Fitting a minibinder to a bacterial DUF3047 domain

The binder covers a patch of strands and loops on a bacterial DUF3047 domain-containing protein, where leucine side chains lie among arginines and glutamates. All structures and outcomes here come from computation, not from experiment.

Target sequence: MPLARWSTDSAEIVERIAFRLRAEAPANSRLLLWARHGRSVLLHLTSLRVSIRNGWLLANLLVETEPTGRRLLQFVLYLGDDGDSDGTRAGATIHTDSREGGQLVQLWGEDLQRAVWDGVLDIVEGSLHLAESRHRGLPLSLLGFSCSGNQLHVDIQAGEGA

Starting binder, 80 residues: SRVQEIINRASRALEAAGGQLNDEIDRLVREAIAAFEEAGSDDELLRSSLFDALEAVEADDPRVVAFLLRNTRKHLAANS

Predicted starting complex, target first:
Amino acid sequence: MPLARWSTDSAEIVERIAFRLRAEAPANSRLLLWARHGRSVLLHLTSLRVSIRNGWLLANLLVETEPTGRRLLQFVLYLGDDGDSDGTRAGATIHTDSREGGQLVQLWGEDLQRAVWDGVLDIVEGSLHLAESRHRGLPLSLLGFSCSGNQLHVDIQAGEGA
Amino acid sequence: SRVQEIINRASRALEAAGGQLNDEIDRLVREAIAAFEEAGSDDELLRSSLFDALEAVEADDPRVVAFLLRNTRKHLAANS
């Protein structure tokens, strides 16, 4: 039984994912450039939308490649709806609404997945901080997280995790 | 085209400045937008790229400006 539950909506998730996508930017920007190995992708951060379904988190992001290729990428994160996920068994896939986007997914898909996942984990860490402020002196750990009721739920227990 | 000429100048100015933004680059991006609007073009991708470049200039983000100038040049060359 959880000691505490923290629940958040898509707006905070969007904010955390966008923050992770701009990890090096000192000012708010709606455009983020990723570059490696002579290739670049420009992320349109204000295009980021998050939908929460039972068991699922869906993120959509507009990206741009050279020359002037624009693609909408959908990132699907399956978390389960029974509240026992700790993120080690969560599945994630990336879909594109364009057949020509397959190479884009292969080149940048892991970076996008990591940014989305790190954004979710930021929420988990924030939830632990809030629980610590309410339960001073108790060691706390993550029990699990899930998606239901148009919300992401983070369940926190007393005691150290395994 | 006049937009193409101005964008080429902006790219060279950015290269000459070592990838740093300055008043000349700011002016050239604004001139490109003015030339685009004067031409009455319906090229929505070009419009979006030019206004994105201006926003990146105003945000002092030279790497994004360089990316957008390169993409805009390639777009203009392909449609010339």

The binder faces this patch with its third and fourth helices. Each candidate mutates the binder and is compared with the incumbent, the best design so far, which at first is the starting sequence.

1. Q: What does D61→L/R70→K do? A: It comes out far behind in the prediction. Binder D61, in a loop, has no steady target contact, while binder R70, on helix 4, forms a salt bridge with target E66. The candidate has no reliable modelled placement, and neither mutation can be singled out.

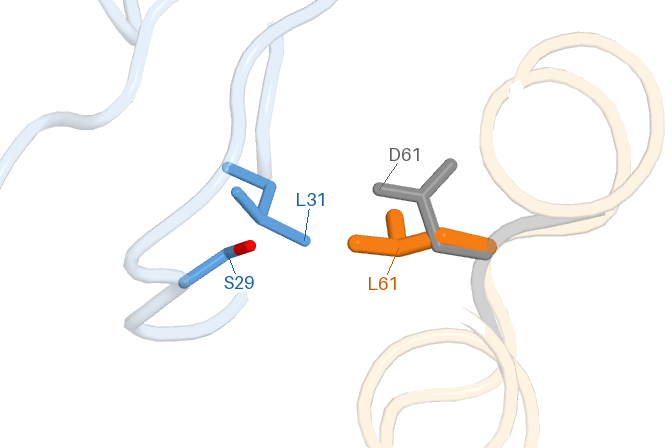
D61→L overlaid on the incumbent's pose near target S29 and L31, with the old side chain gray, the new one orange and target residues blue. The close-ups each come from a single predicted structure, whose polar contacts are dashed; the discussion ignores those that don't recur across predictions.

2. Q: How does D61→N fare? A: It is predicted to bind more weakly. Asparagine keeps roughly the shape of aspartate without the charge, and only grazes target S29 and L31. The contacts do not explain the loss.

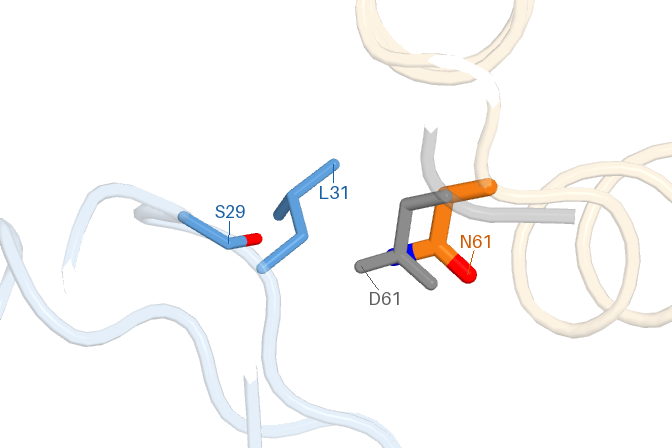
D61→N beside target S29 and L31.

3. Q: What follows from V64→L, on helix 4? A: Predicted binding is much weaker. The binder's valine rests against target L31 and L42, whereas with leucine no dependable pose emerges. Both side chains are hydrophobic, so size or branching may be the issue.

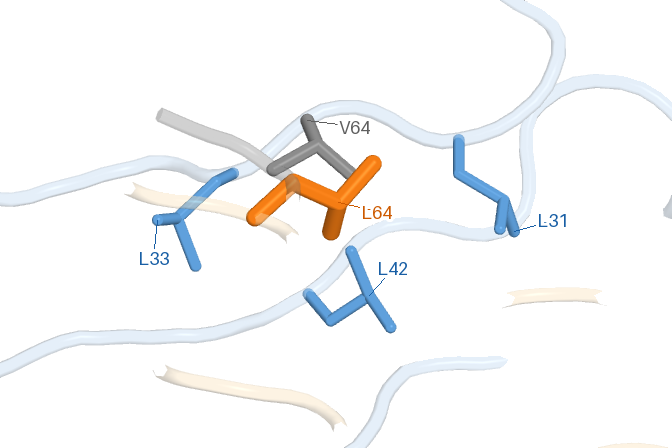
V64→L with target L31, L33 and L42.

4. Q: And V64→M? A: This too falls far behind in the prediction. Methionine is flexible and unbranched, yet the binder's position becomes uncertain. The space beside target L31 and L42 may not accept anything longer than valine.

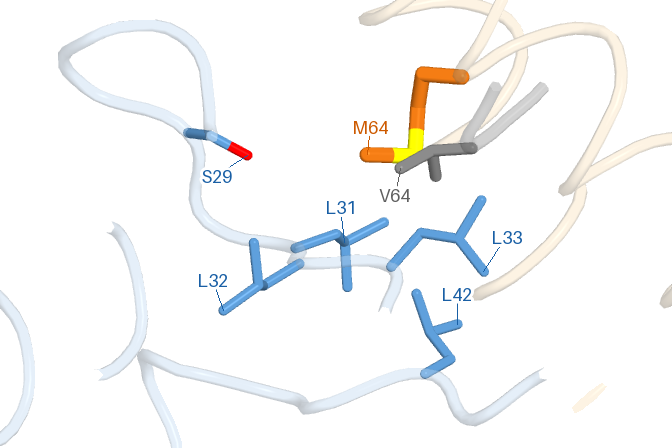
V64→M among target residues including L31, L33 and L42.

5. Q: What happens with D23→E/S49→Y? A: The pair comes out ahead in the prediction and becomes the incumbent. Binder position 23, on helix 2, has no steady target contact before or after. On helix 3, S49 only brushes target E64, while Y49 lies against it and forms a hydrogen bond. The tyrosine's reach is the likelier cause, though neither mutation is tested alone. Both carry forward.

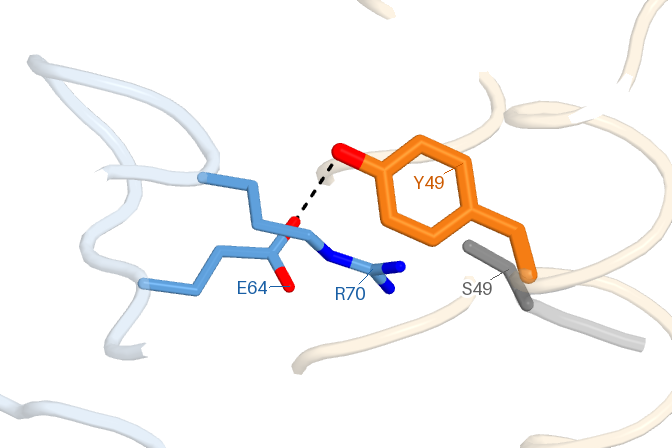
S49→Y with target E64 and R70.

6. Q: What does R70→K do by itself? A: The prediction puts it behind the incumbent. Lysine keeps the contact and salt bridge with target E66, but binder F67 and N71 lose touch with E66, and N71 loses its hydrogen bond to the target's T65 backbone. Arginine's broader head may help hold helix 4 in place.

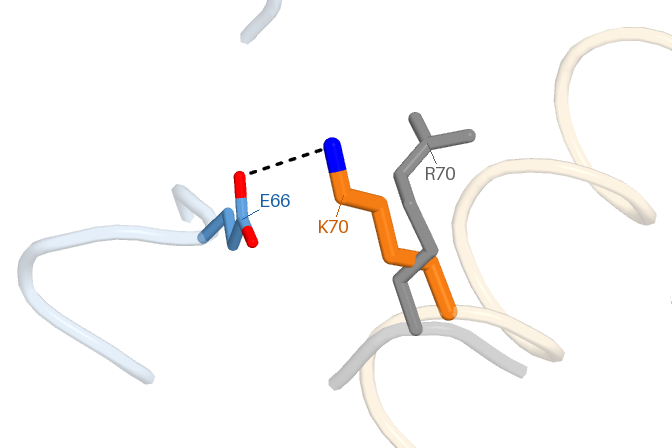
R70→K beside target E66.

7. Q: How about E55→Q, on helix 3? A: Binding is predicted to weaken. Glutamine still touches target R30 but, being neutral, cannot keep glutamate's salt bridge. Binder N71 also loses its bond to the target's T65 backbone. The shapes are similar, so the charge probably matters.

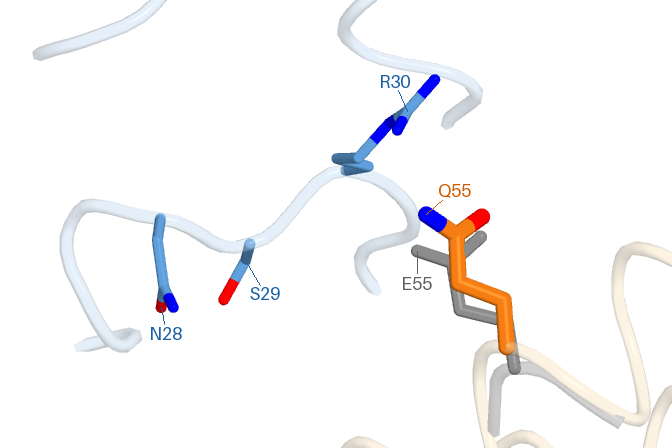
E55→Q with target N28, S29 and R30.

8. Q: Where does E55→W/L68→V land? A: Behind the incumbent in the prediction. Tryptophan spreads over target S29, R30 and L31 but gives up the R30 salt bridge. On helix 4, binder L68 sits against target L42, which the shorter valine scarcely reaches. The bond from binder N71 to target T65 also goes. Either mutation could be responsible.

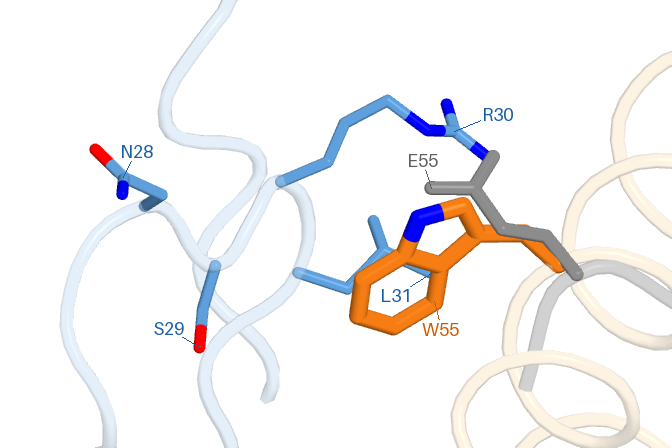
E55→W with target N28, S29, R30 and L31.

9. Q: What comes of E55→Q/F67→V? A: The candidate is predicted to bind far more weakly. Binder F67, on helix 4, spans target L33, S40, L42 and E64 through E66, and the new sequence has no trustworthy pose. E55→Q alone costs less, which suggests that replacing the broad ring with a small valine adds to the damage.

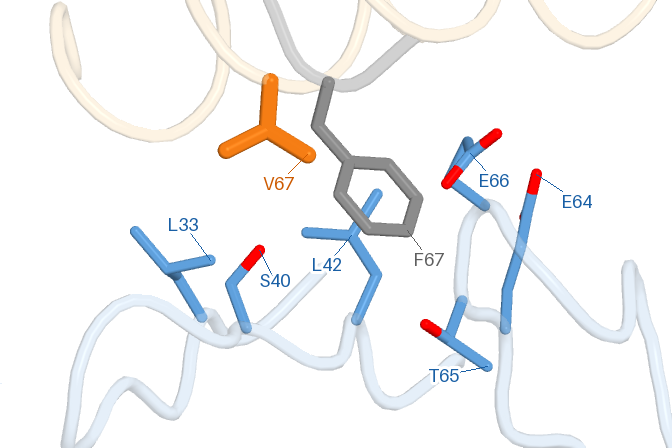
F67→V with target L33, S40, L42 and E64 through E66.

10. Q: What is the effect of V64→F? A: It trails by a wide margin in the prediction. With a rigid ring replacing the valine that meets target L31 and L42, the binder cannot be placed with confidence. Crowding would account for this, as for leucine and methionine.

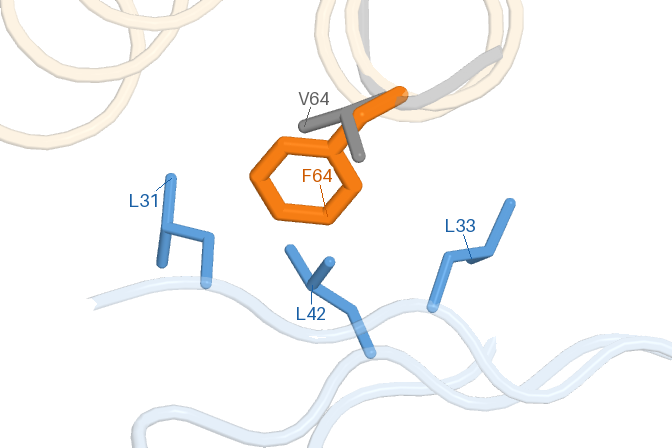
V64→F overlaid on the incumbent's pose near target L31, L33 and L42.

11. Q: How does F67→L/K74→L compare? A: Predicted binding drops sharply. Leucine lacks the flat face of binder F67, and its side chain cannot donate the hydrogen bond that K74, further along helix 4, makes to the target's E66 backbone. The modelled pose is unreliable, so the two effects cannot be separated.

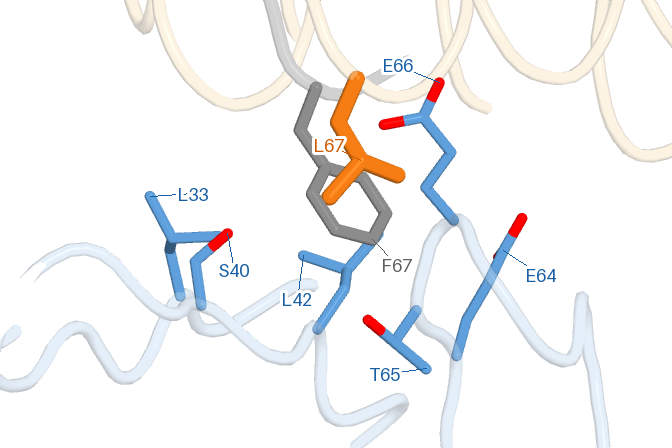
F67→L with target L33, S40, L42 and E64 through E66.

12. Q: What about A59→E/R70→V? A: It comes out behind in the prediction. Binder position 59, on helix 3, trades a faint contact with target N28 for one with S29. Valine at 70 touches target E66 without a salt bridge, and binder F67 and N71 lose the same contacts as with R70→K. That echo points toward the missing arginine, without clearing A59→E.

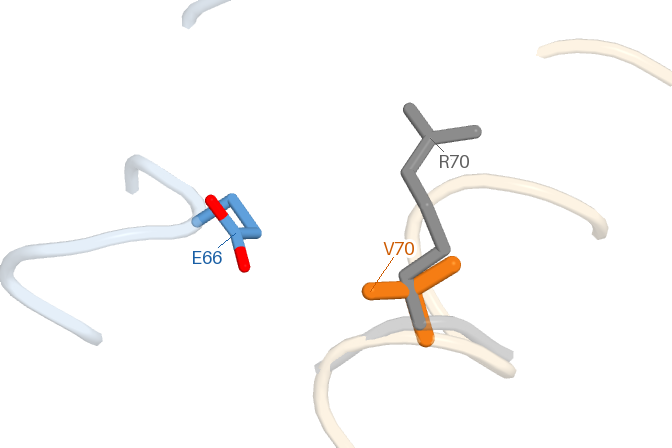
R70→V beside target E66.

13. Q: How does V64→R turn out? A: Much weaker binding is predicted. A long, charged side chain replaces the valine against target L31 and L42, and no convincing pose remains. Burying a charge is costly, but excess size is what every substitution tried here shares.

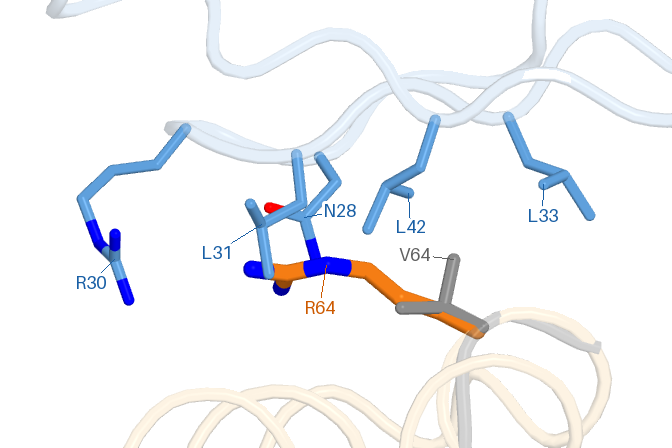
V64→R overlaid on the incumbent's pose near target R30, L31, L33 and L42.

14. Q: What does R63→Y/K74→A bring? A: The prediction places it far behind. Binder R63, on helix 4, only skims target P26, L33 and A35, while K74 bonds to the target's E66 backbone, as an alanine side chain cannot. The candidate's placement is uncertain. Losing that bond or adding a bulky ring could each contribute.

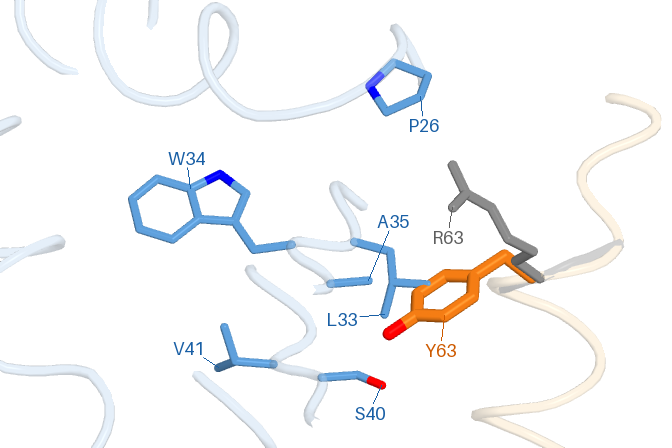
R63→Y overlaid on the incumbent's pose near target P26, L33, W34 and A35.

15. Q: What happens with F67→Y? A: It is predicted to bind much more weakly. The ring still meets target L33, S40 and L42 but loses E64 through E66. Binder K74 gains contact with target E66, yet binder R70 parts from it, and binder D52 loses its salt bridge to target R30 and sits near the like-charged target E64. The added hydroxyl seems to shift the whole interface.

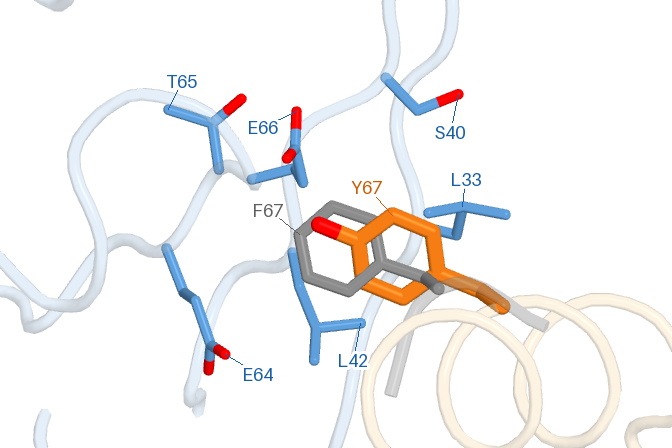
F67→Y with target L33, S40, L42 and E64 through E66.

16. Q: And N71→Q, on helix 4? A: It comes out far ahead in the prediction and becomes the incumbent. Asparagine hydrogen-bonds to target E64 and the T65 backbone and touches E66. Glutamine keeps the E64 bond and E66 contact, and now also lies against E64. Its extra carbon may give a closer fit, outweighing the lost T65 bond and binder F67's lost contact with target S40.

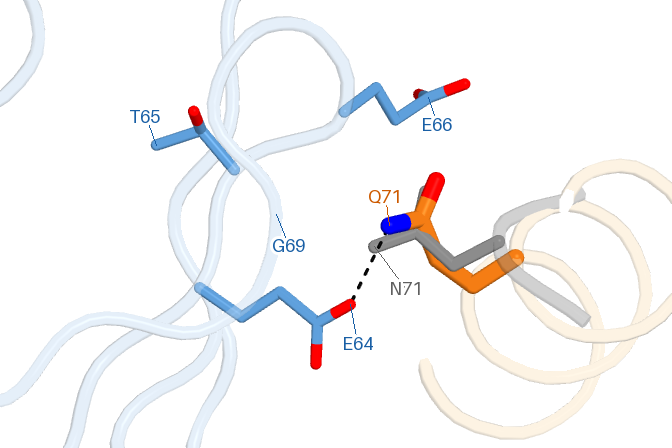
N71→Q with target E64, T65, E66 and G69.

The best design carries D23→E/S49→Y/N71→Q. It has a confidently modelled interface and is predicted to bind far more tightly than the start.

Final binder: SRVQEIINRASRALEAAGGQLNEEIDRLVREAIAAFEEAGSDDELLRSYLFDALEAVEADDPRVVAFLLRQTRKHLAANS

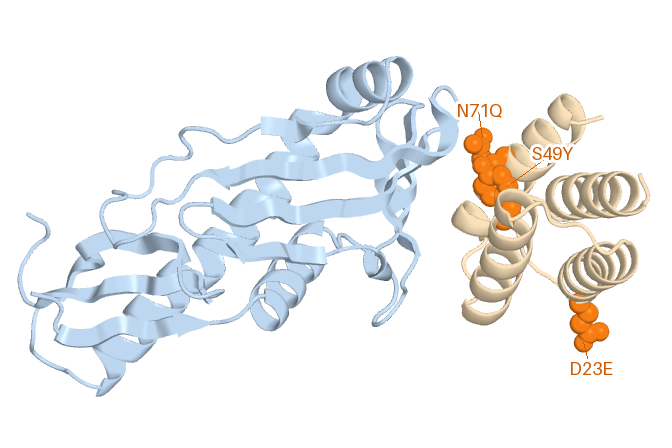
The final complex, with the target pale blue, the binder pale orange and side chains that differ from the start as orange spheres.

For this target, the predictions favor a closely fitted hydrophobic center: binder V64 against target L31 and L42, F67 across L33, L42 and E64 through E66, and L68 beside L42. They disfavor anything larger than valine at 64, and no candidate that replaces F67 holds up, even with tyrosine.

Around that center they favor complementary polar side chains. On helix 3, acidic D52 pairs with target R30 and R70, and E55 with R30, while S48 hydrogen-bonds to target R70. On helix 4, binder R70 and K74 engage the side chain and backbone of target E66. Both predicted gains add contact with target E64, through the longer hydrogen-bonding side chains of Y49 and Q71. The predictions argue against neutralizing binder E55 or D61, or exchanging binder R70 even for lysine.